A loop lysine, reached by acidic and hydrophobic side chains alike, marks the site where an antibody Fv meets its target, an SMI1/KNR4 family protein from Flavobacterium. All structures here are predicted, and the changes in binding are computed from them, not measured.

Target: MKYKFYKEVIEDLVTLGIMPEEKKYQIIFRFGDSGWTPQKAQEIIDGVEKNKTLAADKDPYVWGNEDITVFANKNGVLLIDKMAMRAKQDVEPLELSHQEFYAFMQDFKKFIEENH

Starting Fv: VH: QVQLQQSDAELVKPGASVKISCKASGYLFPYFMLHWVKQKPEQGLEWIGYIYPEDGDTKYNEKFKGKATLTADKSSSTAYMQLNSLTSEDSAVYFCKMGRALYWGQGTTLTVSS VL: DIVMTQSQKFMSTSLGNRVSVTCKASQNVYDNVAWFQQKPGQSPKTLIYSADTRHSGVPDRFTGSGSGTDFTLTINNVQSEDLAEYFCQQSYVGPITFGGGTKLEIK

Numbering is sequential along each chain. Antibody residues carry VH or VL, and all others belong to the target.

That lysine, K88, forms salt bridges with VH D55 and VH D57 and lies against VH M33 and VH Y52. The first VH loop covers a hydrophobic patch of F71, I80, M85 and P93, while the third runs along the acidic D90, E92 and E95. VL meets K23 and K24. This Fv is the first baseline, the best design so far against which each new one is compared.

## Design 1: VH H35W

VH H35W is predicted to bind much worse. Tryptophan keeps the histidine's hydrogen bond to D90, and VH L102 gains contact with P93, so the contacts do not explain the loss. The larger ring may be hard to accommodate here.

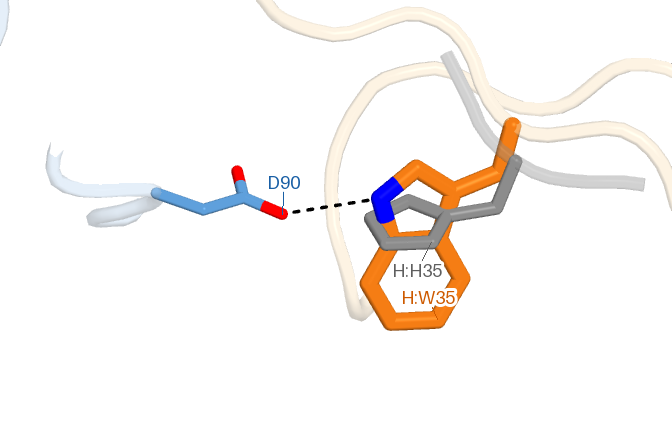
VH H35W beside D90, with the old side chain gray, the new one orange and the target blue. Here and below, any dashes link polar atoms that lie close in one sampled model; the text goes by what most predictions agree on, which may be fewer bonds.

## Design 2: VH Y31F/A101K

With VH Y31F/A101K, predicted binding is greatly reduced. VH F31 still rests on M85, VH K101 keeps the backbone hydrogen bond to E92 and adds packing there, and VH R100 gains a salt bridge with D90. These apparent gains leave the result unexplained, and neither mutation can be blamed separately.

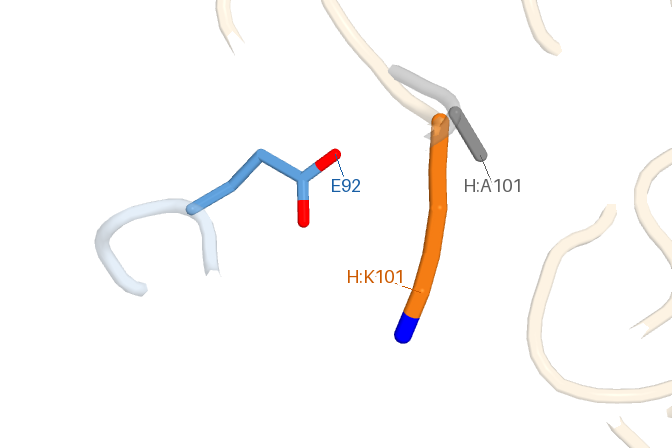
VH A101K beside target E92.

## Design 3: VH L102K/VL S56Y

The pair VH L102K/VL S56Y is predicted to be harmful. The lysine retains the leucine's contacts with E92 and adds a hydrogen bond to the P93 backbone. The tyrosine reaches E95 and L96, where serine only grazes K24. Partly burying a charge could cost more than these contacts return, though either mutation may be responsible.

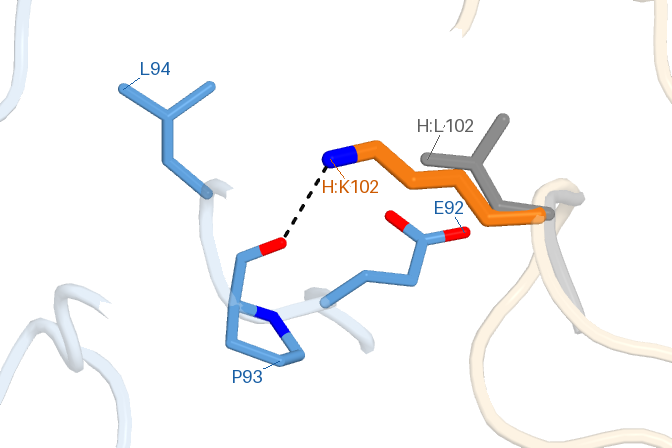
VH L102K with target E92, P93 and L94.

## Design 4: VH F32L/R100K

VH F32L/R100K leaves predicted binding about unchanged and is not carried forward. VH K100 reproduces the arginine's contacts with D90 and E92. VH L32 holds I80 and P93 but gives up M85, V91 and E92. Other contacts with M85 and I80 also go, while VH Y27 picks up P60 and F71 and VH L28 finds L78, which may compensate.

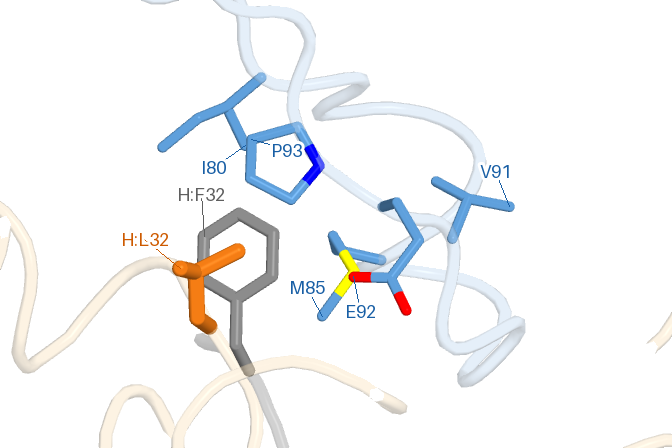
VH F32L with target I80, M85, V91, E92 and P93.

## Design 5: VH F32R

VH F32R is predicted to be severely damaging. The variant has no reliable placement on the target, so its contacts are unknown. The phenylalanine sits among I80, M85, V91 and P93, a nonpolar setting that probably offers a charged group little in return for shedding its water.

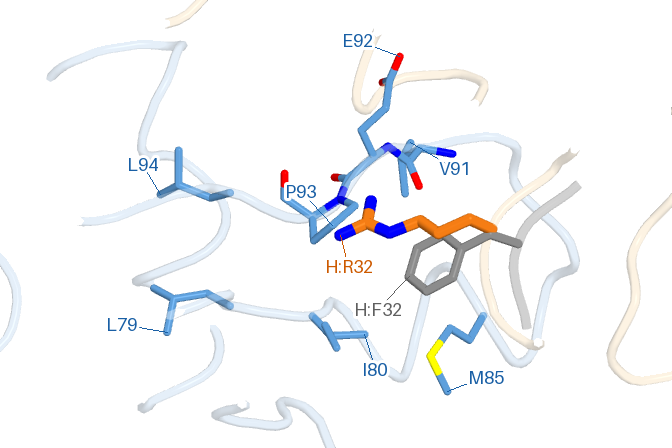
VH F32R laid onto the baseline pose, near target I80, M85, V91 and P93.

## Design 6: VH L102Y

VH L102Y is predicted to be tolerated, with no real gain, so the baseline stays. The tyrosine spreads across E92, P93 and E95, but the leucine's backbone hydrogen bond to E92 is absent. Broader packing and the lost bond may roughly cancel.

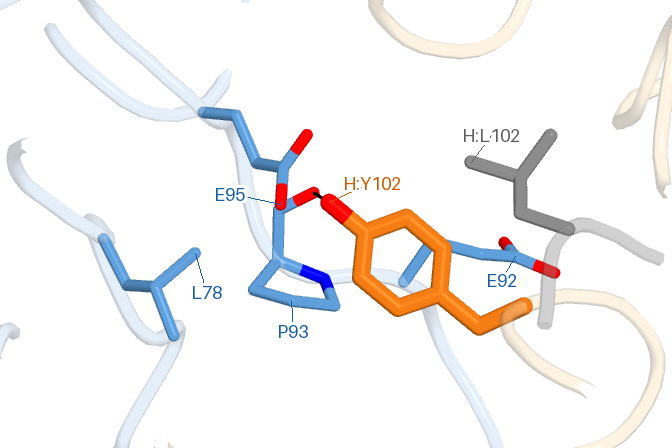
VH L102Y with target L78, E92, P93 and E95.

## Design 7: VH L102D

The modelled interaction gets far weaker with VH L102D, and no dependable structure of the complex emerges. Leucine lies against E92, so aspartate would bring a negative charge to an acidic surface while removing nonpolar packing. Repulsion is a likely cause.

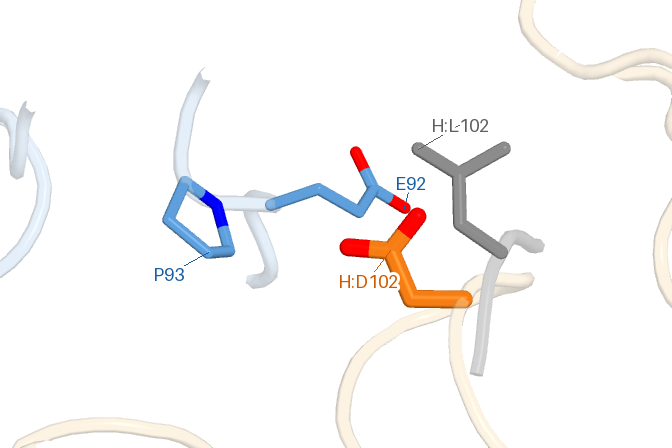
VH L102D beside target E92 and P93.

## Design 8: VH G99R

VH G99R is predicted to be very harmful. The glycine only brushes D90 and E92, and the variant's binding geometry is uncertain. Although arginine seems to complement these acids, the loop may lack room for it or depend on a backbone shape that glycine allows.

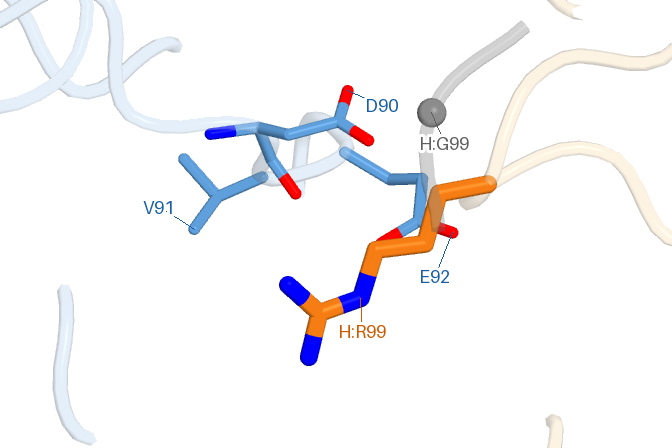
VH G99R laid onto the baseline pose, near target D90, V91 and E92.

## Design 9: VH D57S/VL Y49H

Predicted binding is reduced by VH D57S/VL Y49H. Serine loses the aspartate's salt bridge and scarcely reaches K88. VL Y49 has only a glancing contact with K24, and the histidine makes no consistent one. The salt bridge is the likelier explanation, but the mutations are not tested apart.

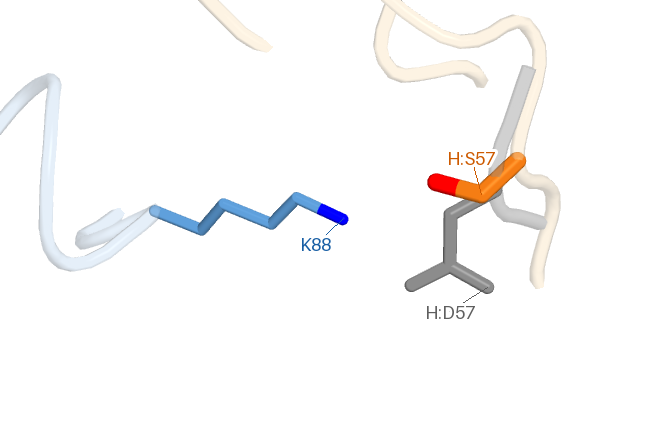
VH D57S beside target K88.

## Design 10: VH Y52Q

VH Y52Q is predicted to bind better and becomes the baseline. Glutamine gives up the tyrosine's hydrogen bond to the M85 backbone and its packing against K88, hardly meeting either residue. Meanwhile VH Y31 adds T69, I80 and K82 to its contact with M85. Removing one ring may let the neighbouring loop settle more fully onto the target.

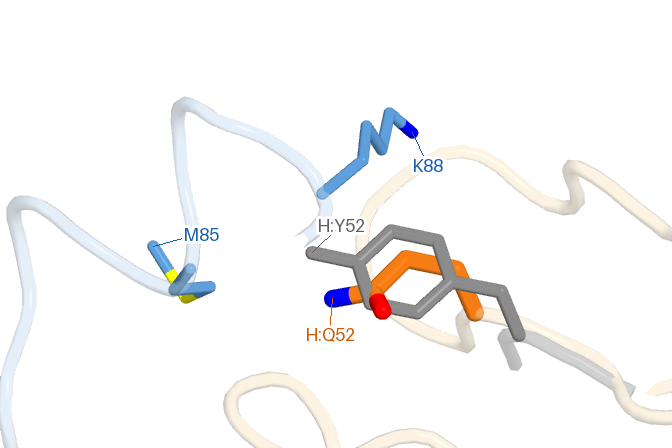
VH Y52Q with target M85 and K88.

## Design 11: VH Y31V/F32L

VH Y31V/F32L makes the modelled interaction much weaker. VH V31 keeps I80 but loses T69, K82 and M85. VH F32 covers I80 and P93 in this baseline, and leucine keeps only P93. VH L28 also leaves I80 for L78. Since VH F32L is tolerated in design 4, suspicion falls on the valine or on shrinking both rings together, though the backgrounds differ.

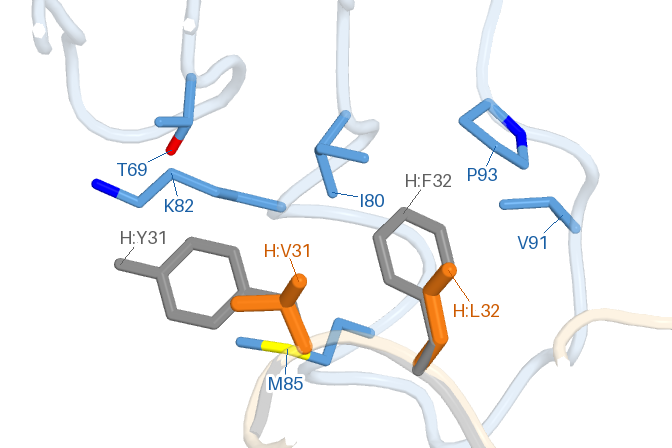
VH Y31V/F32L with target T69, I80, K82, M85, V91 and P93.

## Design 12: VH L102F

VH L102F is predicted to be advantageous and joins VH Y52Q in the baseline. Leucine by now lies against E92 and P93, and phenylalanine extends that contact to E95, plausibly covering the proline and the glutamates' carbon chains. Tyrosine reaches the same residues without benefit in design 6, a difference that could reflect its hydroxyl or the earlier baseline.

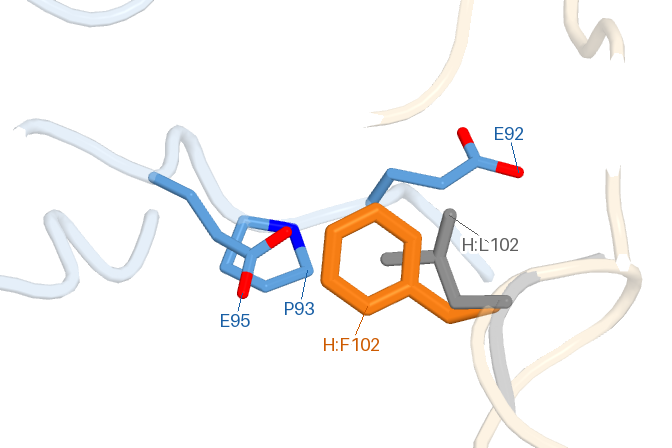
VH L102F with target E92, P93 and E95.

## Design 13: VH L34I/VL T53I

With VH L34I/VL T53I, predicted binding is improved, and both mutations are carried forward. VL I53 touches K23 as well as the threonine's partner K24, and its nonpolar side chain may suit the long carbon stems of these lysines. Neither residue at VH 34 has a lasting target contact, but an indirect effect on the loop is possible, so the credit belongs to the pair.

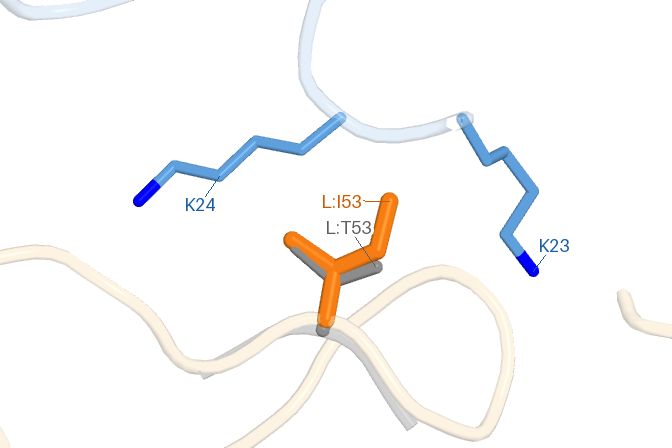
VL T53I with target K23 and K24.

## Design 14: VH H35Y

VH H35Y is predicted to bind worse. Tyrosine preserves the hydrogen bond to D90 and adds packing against it, while VH M98 loses P93. Together with the tryptophan result, this suggests that size matters here even when the hydrogen bond survives.

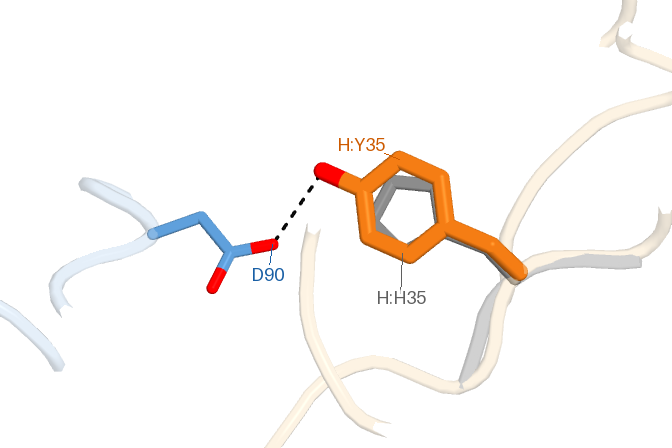
VH H35Y beside target D90.

## Design 15: VH Y27H

The modelled interaction gets weaker with VH Y27H. Tyrosine only skims F71 and L78, whereas histidine settles against P60 and F71, and VH Q52 gains a hydrogen bond to K88. However, VH L28 trades I80 for L78, VH Y31 loses M85 and VH M98 loses P93. The new contacts seem to come at the expense of the central patch.

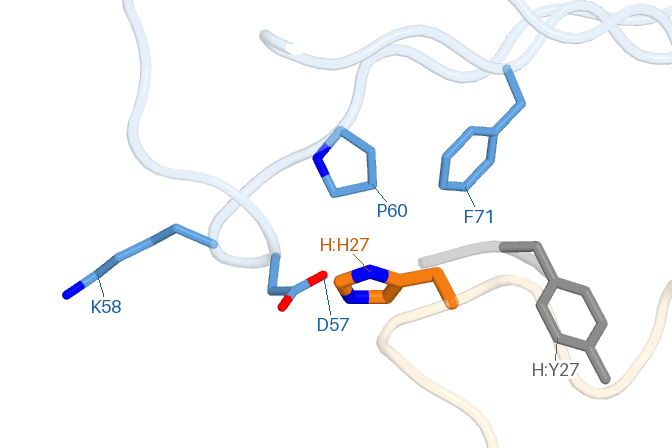
VH Y27H with the old binder laid onto the new pose, near target D57, K58, P60 and F71.

## Design 16: VH Y31Q/Y103R

VH Y31Q/Y103R is predicted to be damaging. Glutamine hydrogen bonds to T69 and keeps I80 but loses K82 and M85. Arginine replaces the hydrogen bond and packing of VH Y103 against E95 with a salt bridge. VH L28, VH M98 and VH F102 lose I80, P93 and E92 respectively. The new polar contacts apparently do not repay the lost packing, though each mutation's share is unknown.

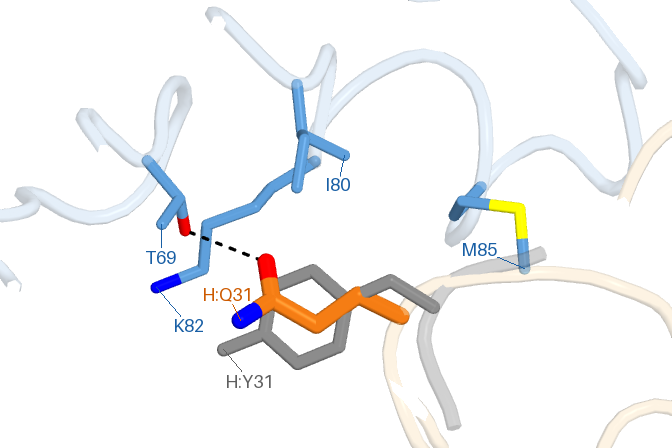
VH Y31Q with target T69, I80, K82 and M85.

## What the predictions favor

The best design overall is design 13, which carries VH L34I/Y52Q/L102F and VL T53I. It is predicted to bind far better than the starting Fv, with a confidently modelled interface.

Final Fv: VH: QVQLQQSDAELVKPGASVKISCKASGYLFPYFMIHWVKQKPEQGLEWIGYIQPEDGDTKYNEKFKGKATLTADKSSSTAYMQLNSLTSEDSAVYFCKMGRAFYWGQGTTLTVSS VL: DIVMTQSQKFMSTSLGNRVSVTCKASQNVYDNVAWFQQKPGQSPKTLIYSADIRHSGVPDRFTGSGSGTDFTLTINNVQSEDLAEYFCQQSYVGPITFGGGTKLEIK

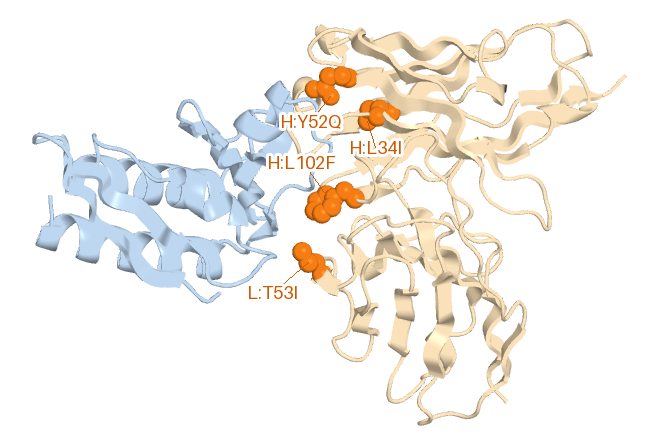
The whole final complex, with the target pale blue, the binder pale orange and side chains that differ from the start as orange spheres.

The predictions favor broad hydrophobic cover of F71, I80, M85 and P93, supplied by VH L28, VH M98, tyrosine at VH 31 and a nonpolar residue at VH 32. Glutamine is preferred to tyrosine at VH 52, perhaps because it lets VH Y31 pack more widely.

Along the acidic stretch, they favor histidine at VH 35 for D90, a long basic side chain at VH 100 and phenylalanine at VH 102, with VH Y103 retained against E95. The target's lysines are met by acids: VH D55 and VH D57 for K88, and VL D31 and VL D52 for K23. Isoleucine at VL 53, introduced together with VH I34, adds nonpolar contact across K23 and K24.

The changes to avoid, by these predictions, are larger rings at VH 35, arginine at VH 32 or in place of VH G99, aspartate at VH 102, and shrinking VH 31 and VH 32 together. No design that adds a positive charge near the acidic stretch improves predicted binding, so preserving the central packing appears to matter more than collecting extra polar contacts.